# Antibody Fv design against Sporosarcina NrdH-redoxin

This site on NrdH-redoxin from Sporosarcina poses a mixed chemical problem. An acidic helix lies beside a loop with exposed methionine and phenylalanine side chains, and a nearby strand presents backbone groups among aliphatic residues. A binder has to cover the nonpolar surface while replacing the hydrogen bonds that the polar groups would otherwise make with water.

Target sequence: MHVMFYTKPGCLLCEETELMMQLLQEDYSLTWTNVNIEEDDTIHEKFMFNIPVIEKDGEVLLSGNFSVDDLVSVLKSNV

Starting Fv: VH: EVQLVQSGPEVKKPGASIKVSCRASGYTFTDYYITWVRQAPGQGLEWMGWIRPKSGSTNSAQKFQGRVTMTTDTSTSTAYMEVRSLRSDDTAVYYCARLTGSYYYYDPRDYWGQGTLVTVSS VL: DIVMTQSPLSLPVTLGQPASISCRSSRGSIAIVGNLNVNWFQQRPGQSPRRLIHNISNRDSGVPDRFSGSGSRTDFTLKISRVEAEDVGVYYCMQMDEPPLTFGQGTKVEIK

All structures here are predictions, and every outcome is computed from their interfaces rather than measured. HC and LC mark the binder's heavy and light chains, and residues without either label belong to the target. Numbering runs sequentially along each chain and follows no antibody scheme.

At the start, CDR-H1 and CDR-H2 face the helix around D41, H44 and E45, while CDR-H3 reaches K8, L13 and M48. CDR-L1 pairs with the strand at V60 and L61, and CDR-L3 meets F49 and N50. Each candidate is made from the best design so far, called the working design, and compared with it.

## LC A31G

LC A31G ranks worse than the starting design and is dropped. The alanine in CDR-L1 rests against L62, whereas glycine only grazes V60 and L61. Next door, LC I32 loses its backbone hydrogen bond to L61, although HC R52 gains a salt bridge with E38. Removing the methyl group probably costs nonpolar contact and loosens the loop.

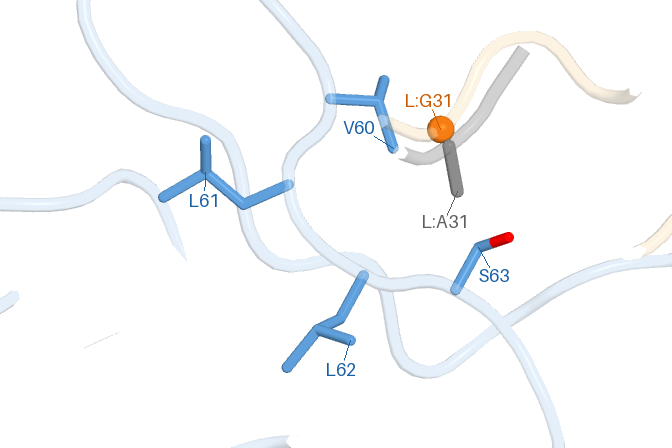
LC A31G beside target V60, L61, L62 and S63, with the old side chain gray, the new one orange and target residues blue. Here and below, any dashes link polar atoms that lie close in one sampled model; the text counts only contacts that most of the models share.

## LC D97E

With LC D97E, computed binding is about unchanged, so aspartate stays. This CDR-L3 position hydrogen-bonds to N50 through its backbone before and after the mutation, which may be why a longer acid matters little. The backbone bond from LC M96 to N50 disappears at no evident cost.

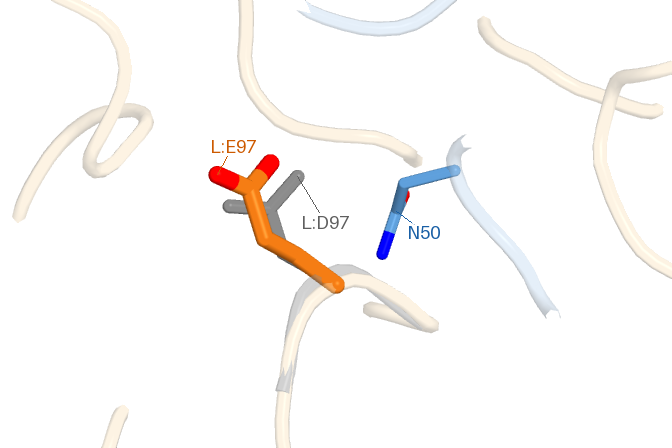
LC D97E with target N50.

## LC M96T

LC M96T is a predicted loss and is not kept. At this CDR-L3 position, threonine retains methionine's contact with F49 and its backbone hydrogen bond to N50. Elsewhere, HC Y105 gains a backbone bond with G10, and LC I32 loses its bond with L61. A short, branched side chain may cover the phenyl ring less well, but the contacts do not clearly explain the result.

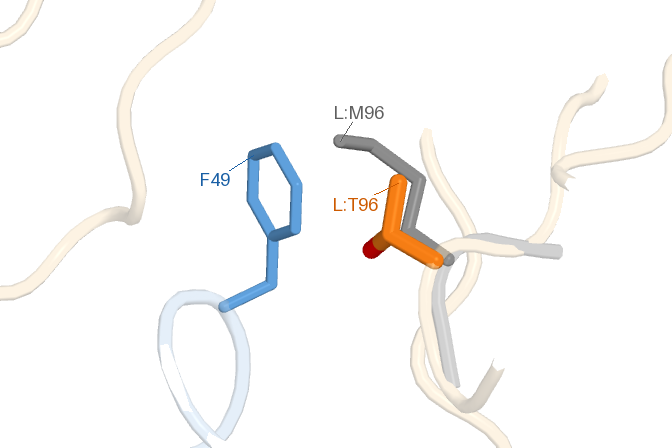
LC M96T next to target F49.

## HC S57Y

HC S57Y comes out ahead in the prediction and becomes the working design. The serine in CDR-H2 touches only D41. Tyrosine keeps that contact and extends to E45, lying against it and forming a hydrogen bond. A phenol plausibly suits this acidic helix because the ring spans a helical turn while the hydroxyl donates to a carboxylate. In addition, LC A31 now meets V60 and LC P99 meets E45, while LC M96 gives up its backbone bond to N50.

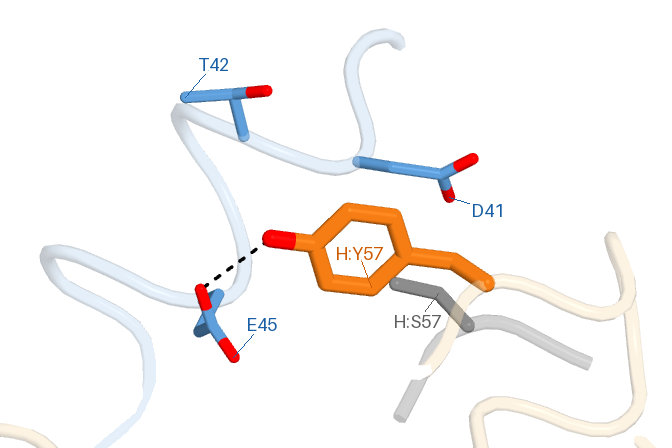
HC S57Y with target D41, T42 and E45.

## HC Y33W

Computed binding goes up with HC Y33W, which is carried forward alongside HC S57Y. The tyrosine in CDR-H1 hydrogen-bonds to H44 and lies against H44 and M48. Tryptophan preserves all of this and also reaches E45. The likely advantage is that indole covers more surface while still offering a hydrogen-bond donor. Around it, HC W50 gains contact with M48, HC R52 bonds to H44 and HC Y57 touches T42, though LC A31 slips off V60.

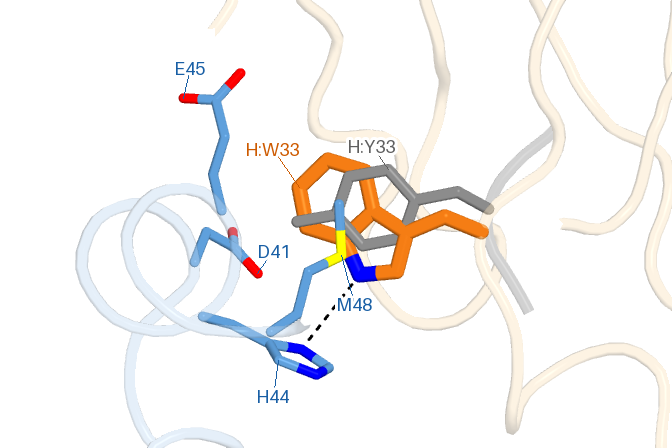
HC Y33W among target D41, H44, E45 and M48.

## HC D110E + LC I30F + LC D97S

The candidate HC D110E + LC I30F + LC D97S ranks level with the working design and is not adopted. Neither acid at HC position 110 in CDR-H3 makes lasting contact with the target. In CDR-L1, phenylalanine adds F47 and N50 to isoleucine's contact with V60. LC D97 by now only brushes K46 and N50, whereas serine bonds to N50 through backbone and side chain.

Nearby, LC A31 regains V60 and LC V33 forms a backbone bond with S63. These additions may be offset by the contacts lost between HC L99 and F49, LC I32 and the L61 backbone, and LC V33 and V74.

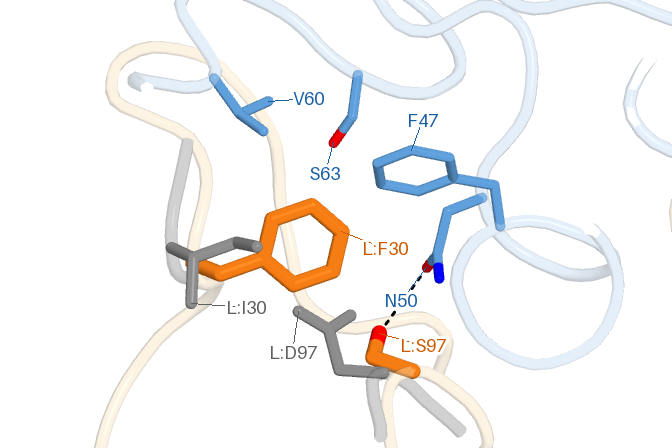
LC I30F + LC D97S with target F47, N50, V60 and S63.

## LC I30F

On its own, LC I30F is predicted to be harmless but no improvement, and the working design stands. Isoleucine touches V60, while the aromatic ring spreads over F47, N50, V60 and S63. LC I32 again loses its backbone bond with L61, suggesting that the loop trades some strand pairing for room to seat the ring.

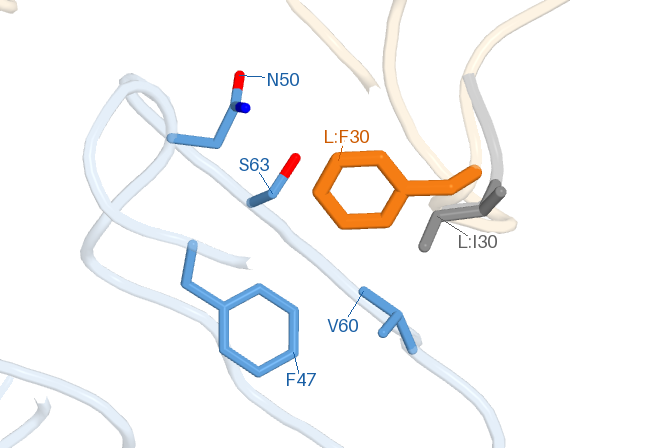
LC I30F beside target F47, N50, V60 and S63.

## HC S102N

HC S102N makes no real difference to the ranking and is left out. The serine in CDR-H3 skims L13, and asparagine skims L13 and N65. Both seem too peripheral for their polar groups to find a steady partner.

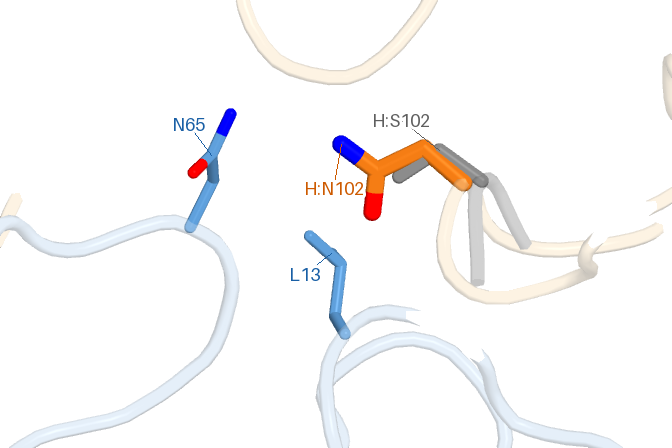
HC S102N near target L13 and N65.

## HC G101D

Computed binding holds steady with HC G101D, so the working design keeps glycine. Either residue at this CDR-H3 position has only glancing contact with F49. The changes lie elsewhere and may cancel out. LC A31 gains V60 and LC V33 bonds to the S63 backbone, while HC L99 leaves F49, HC Y103 leaves C11 and LC V33 leaves V74.

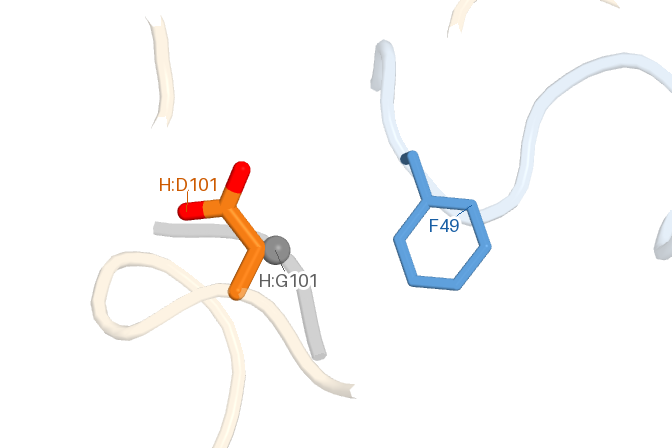
HC G101D with target F49.

## HC R52K + HC T100I + HC Y105Q

Together, HC R52K + HC T100I + HC Y105Q come out about even in the prediction, and none is retained. In CDR-H2, lysine reproduces arginine's salt bridge with D41 and its hydrogen bonds to H44 and the E38 backbone, but no longer lies against H44. Either cation therefore appears able to serve at this acidic spot. In CDR-H3, isoleucine is as marginal to F49 as threonine. Glutamine exchanges tyrosine's current contact with L12 for faint ones with K8, P9, G10 and L12. The separate effects cannot be read from this candidate.

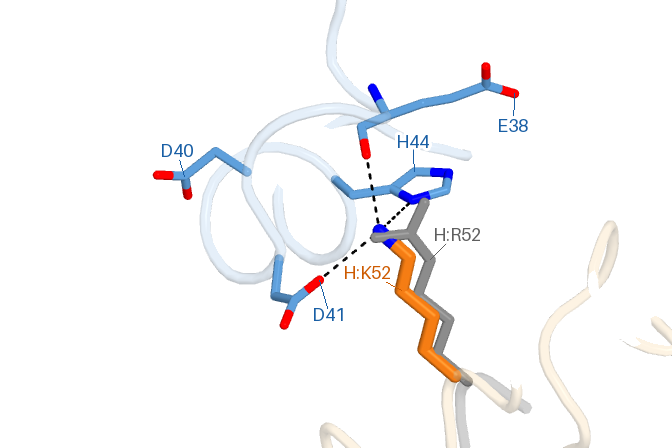
HC R52K with target E38, D40, D41 and H44.

## HC G101D + LC I30F + LC D97S

HC G101D + LC I30F + LC D97S is a predicted gain, and all three mutations enter the working design. As before, LC F30 extends from V60 to F47 and N50, LC S97 turns a faint contact with N50 into hydrogen bonding, and HC D101 stays at the fringe of F49.

The rest of CDR-H3 changes its contacts. HC Y103 leaves C11 and I51 and hydrogen-bonds to N65, HC Y104 gains contact with C11 and a backbone bond to K8, and HC L99 draws back from F49.

No single mutation can take the credit. HC G101D and LC I30F are each neutral alone, and the LC pair is neutral when combined with HC D110E. The benefit probably depends on the combination, perhaps through the way CDR-H3 settles.

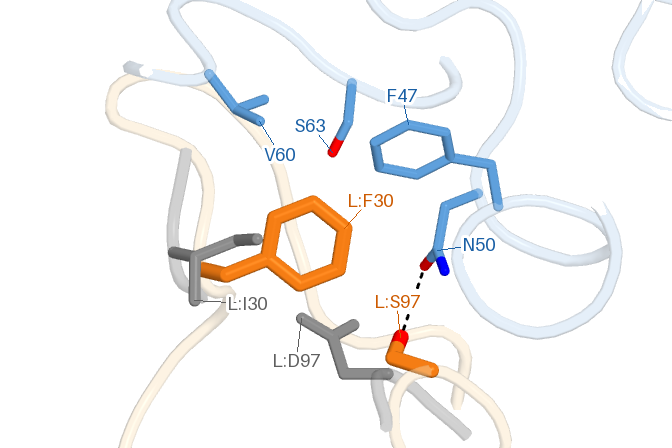
LC I30F + LC D97S beside target F47, N50, V60 and S63.

## HC W50K

HC W50K is predicted to be harmful and is discarded. The tryptophan in CDR-H2 hydrogen-bonds to E45 and covers E45, M48 and F49. Lysine merely touches E45, forming no salt bridge despite its charge, and LC N37 picks up contact with F49. This junction of helix and loop seems to call for a broad nonpolar face combined with a donor, which a flexible cation supplies poorly.

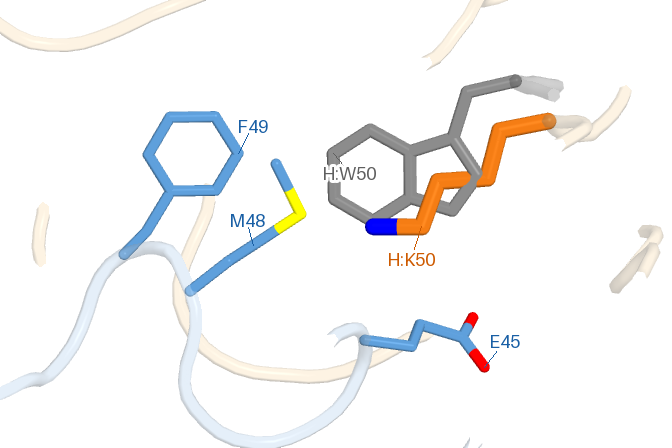
HC W50K with target E45, M48 and F49.

## HC L99P

HC L99P ranks about the same as the working design, so leucine remains. At the base of CDR-H3, proline sits against F49, which leucine now hardly reaches. The contacts do not show why this closer fit brings no predicted benefit.

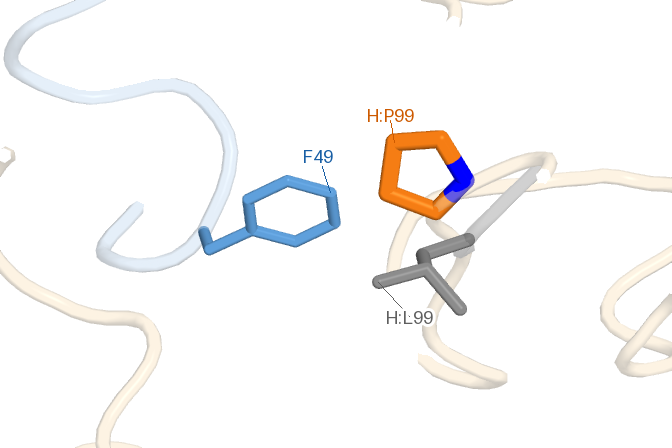
HC L99P next to target F49.

## HC Y103I

The prediction is essentially indifferent to HC Y103I, and the mutation is not taken up. The tyrosine in CDR-H3 pairs with the L12 backbone, rests on L13 and hydrogen-bonds to N65, whereas isoleucine has no persistent contact. HC Y104 also loses its bond to K8 and its contact with F49. These interactions may contribute little overall, since their loss is so well tolerated.

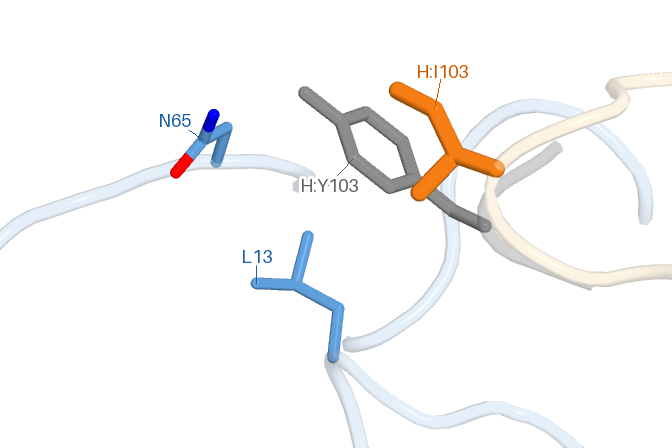
HC Y103I near target L13 and N65.

## LC A31Y

Computed binding goes down with LC A31Y, and alanine is kept. In the working design, this CDR-L1 alanine nestles against V60, L62 and S63. Tyrosine leaves that strand and contacts K46 instead. CDR-H3 is affected too: HC Y103 loses N65 and HC Y104 loses K8 and F49, while HC Y105 gains L12. With glycine also ranking worse, the position appears to fit a methyl group but not a ring.

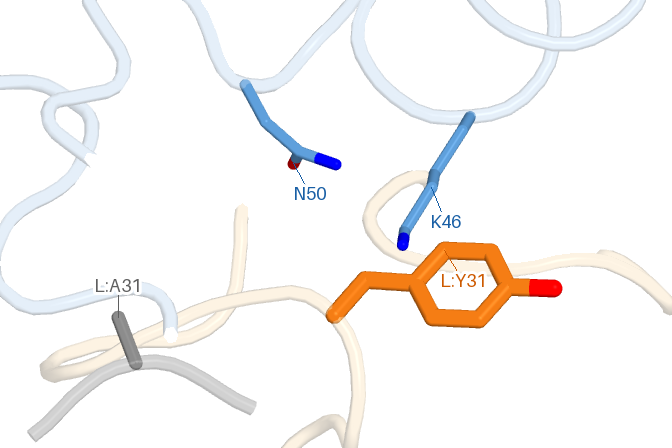
LC A31Y with target K46 and N50, with the old binder laid onto the new pose.

## HC Y33W + HC S57Y + HC G101D + LC I30F + LC D97S

The best design overall carries these five mutations. It ranks far better than the start, and its interface is predicted with confidence.

Final Fv: VH: EVQLVQSGPEVKKPGASIKVSCRASGYTFTDYWITWVRQAPGQGLEWMGWIRPKSGYTNSAQKFQGRVTMTTDTSTSTAYMEVRSLRSDDTAVYYCARLTDSYYYYDPRDYWGQGTLVTVSS VL: DIVMTQSPLSLPVTLGQPASISCRSSRGSFAIVGNLNVNWFQQRPGQSPRRLIHNISNRDSGVPDRFSGSGSRTDFTLKISRVEAEDVGVYYCMQMSEPPLTFGQGTKVEIK

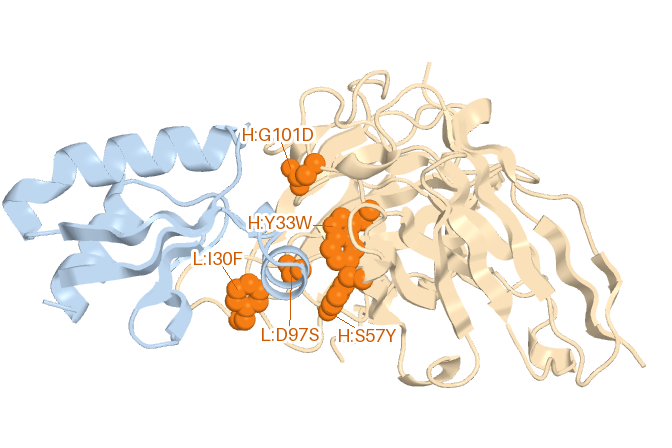
The whole final complex, with the target pale blue, the binder pale orange and the side chains that differ from the start as orange spheres.

## What this target wants from a binder

Along the acidic helix and the adjoining M48 and F49, the predictions favor large aromatics that can donate hydrogen bonds: HC W33, HC W50 and HC Y57. Polar partners surround them, with HC S55 at D41, HC N59 at E45 and a cation at HC position 52, where lysine seems tolerated in place of arginine.

At the strand, they favor the small LC A31, beside the backbone pairing of LC I32 and LC V33. Against F49, LC M96 is preferred to threonine. An aromatic LC F30 and a small, polar LC S97 around N50 give a predicted gain only in the candidate that also has HC D101. Single mutations in CDR-H3 barely move the ranking, even when they add or remove contacts.

The predictions argue against replacing HC W50 with lysine despite the nearby acids, shortening LC M96 to threonine, and either stripping LC A31 to glycine or enlarging it to tyrosine.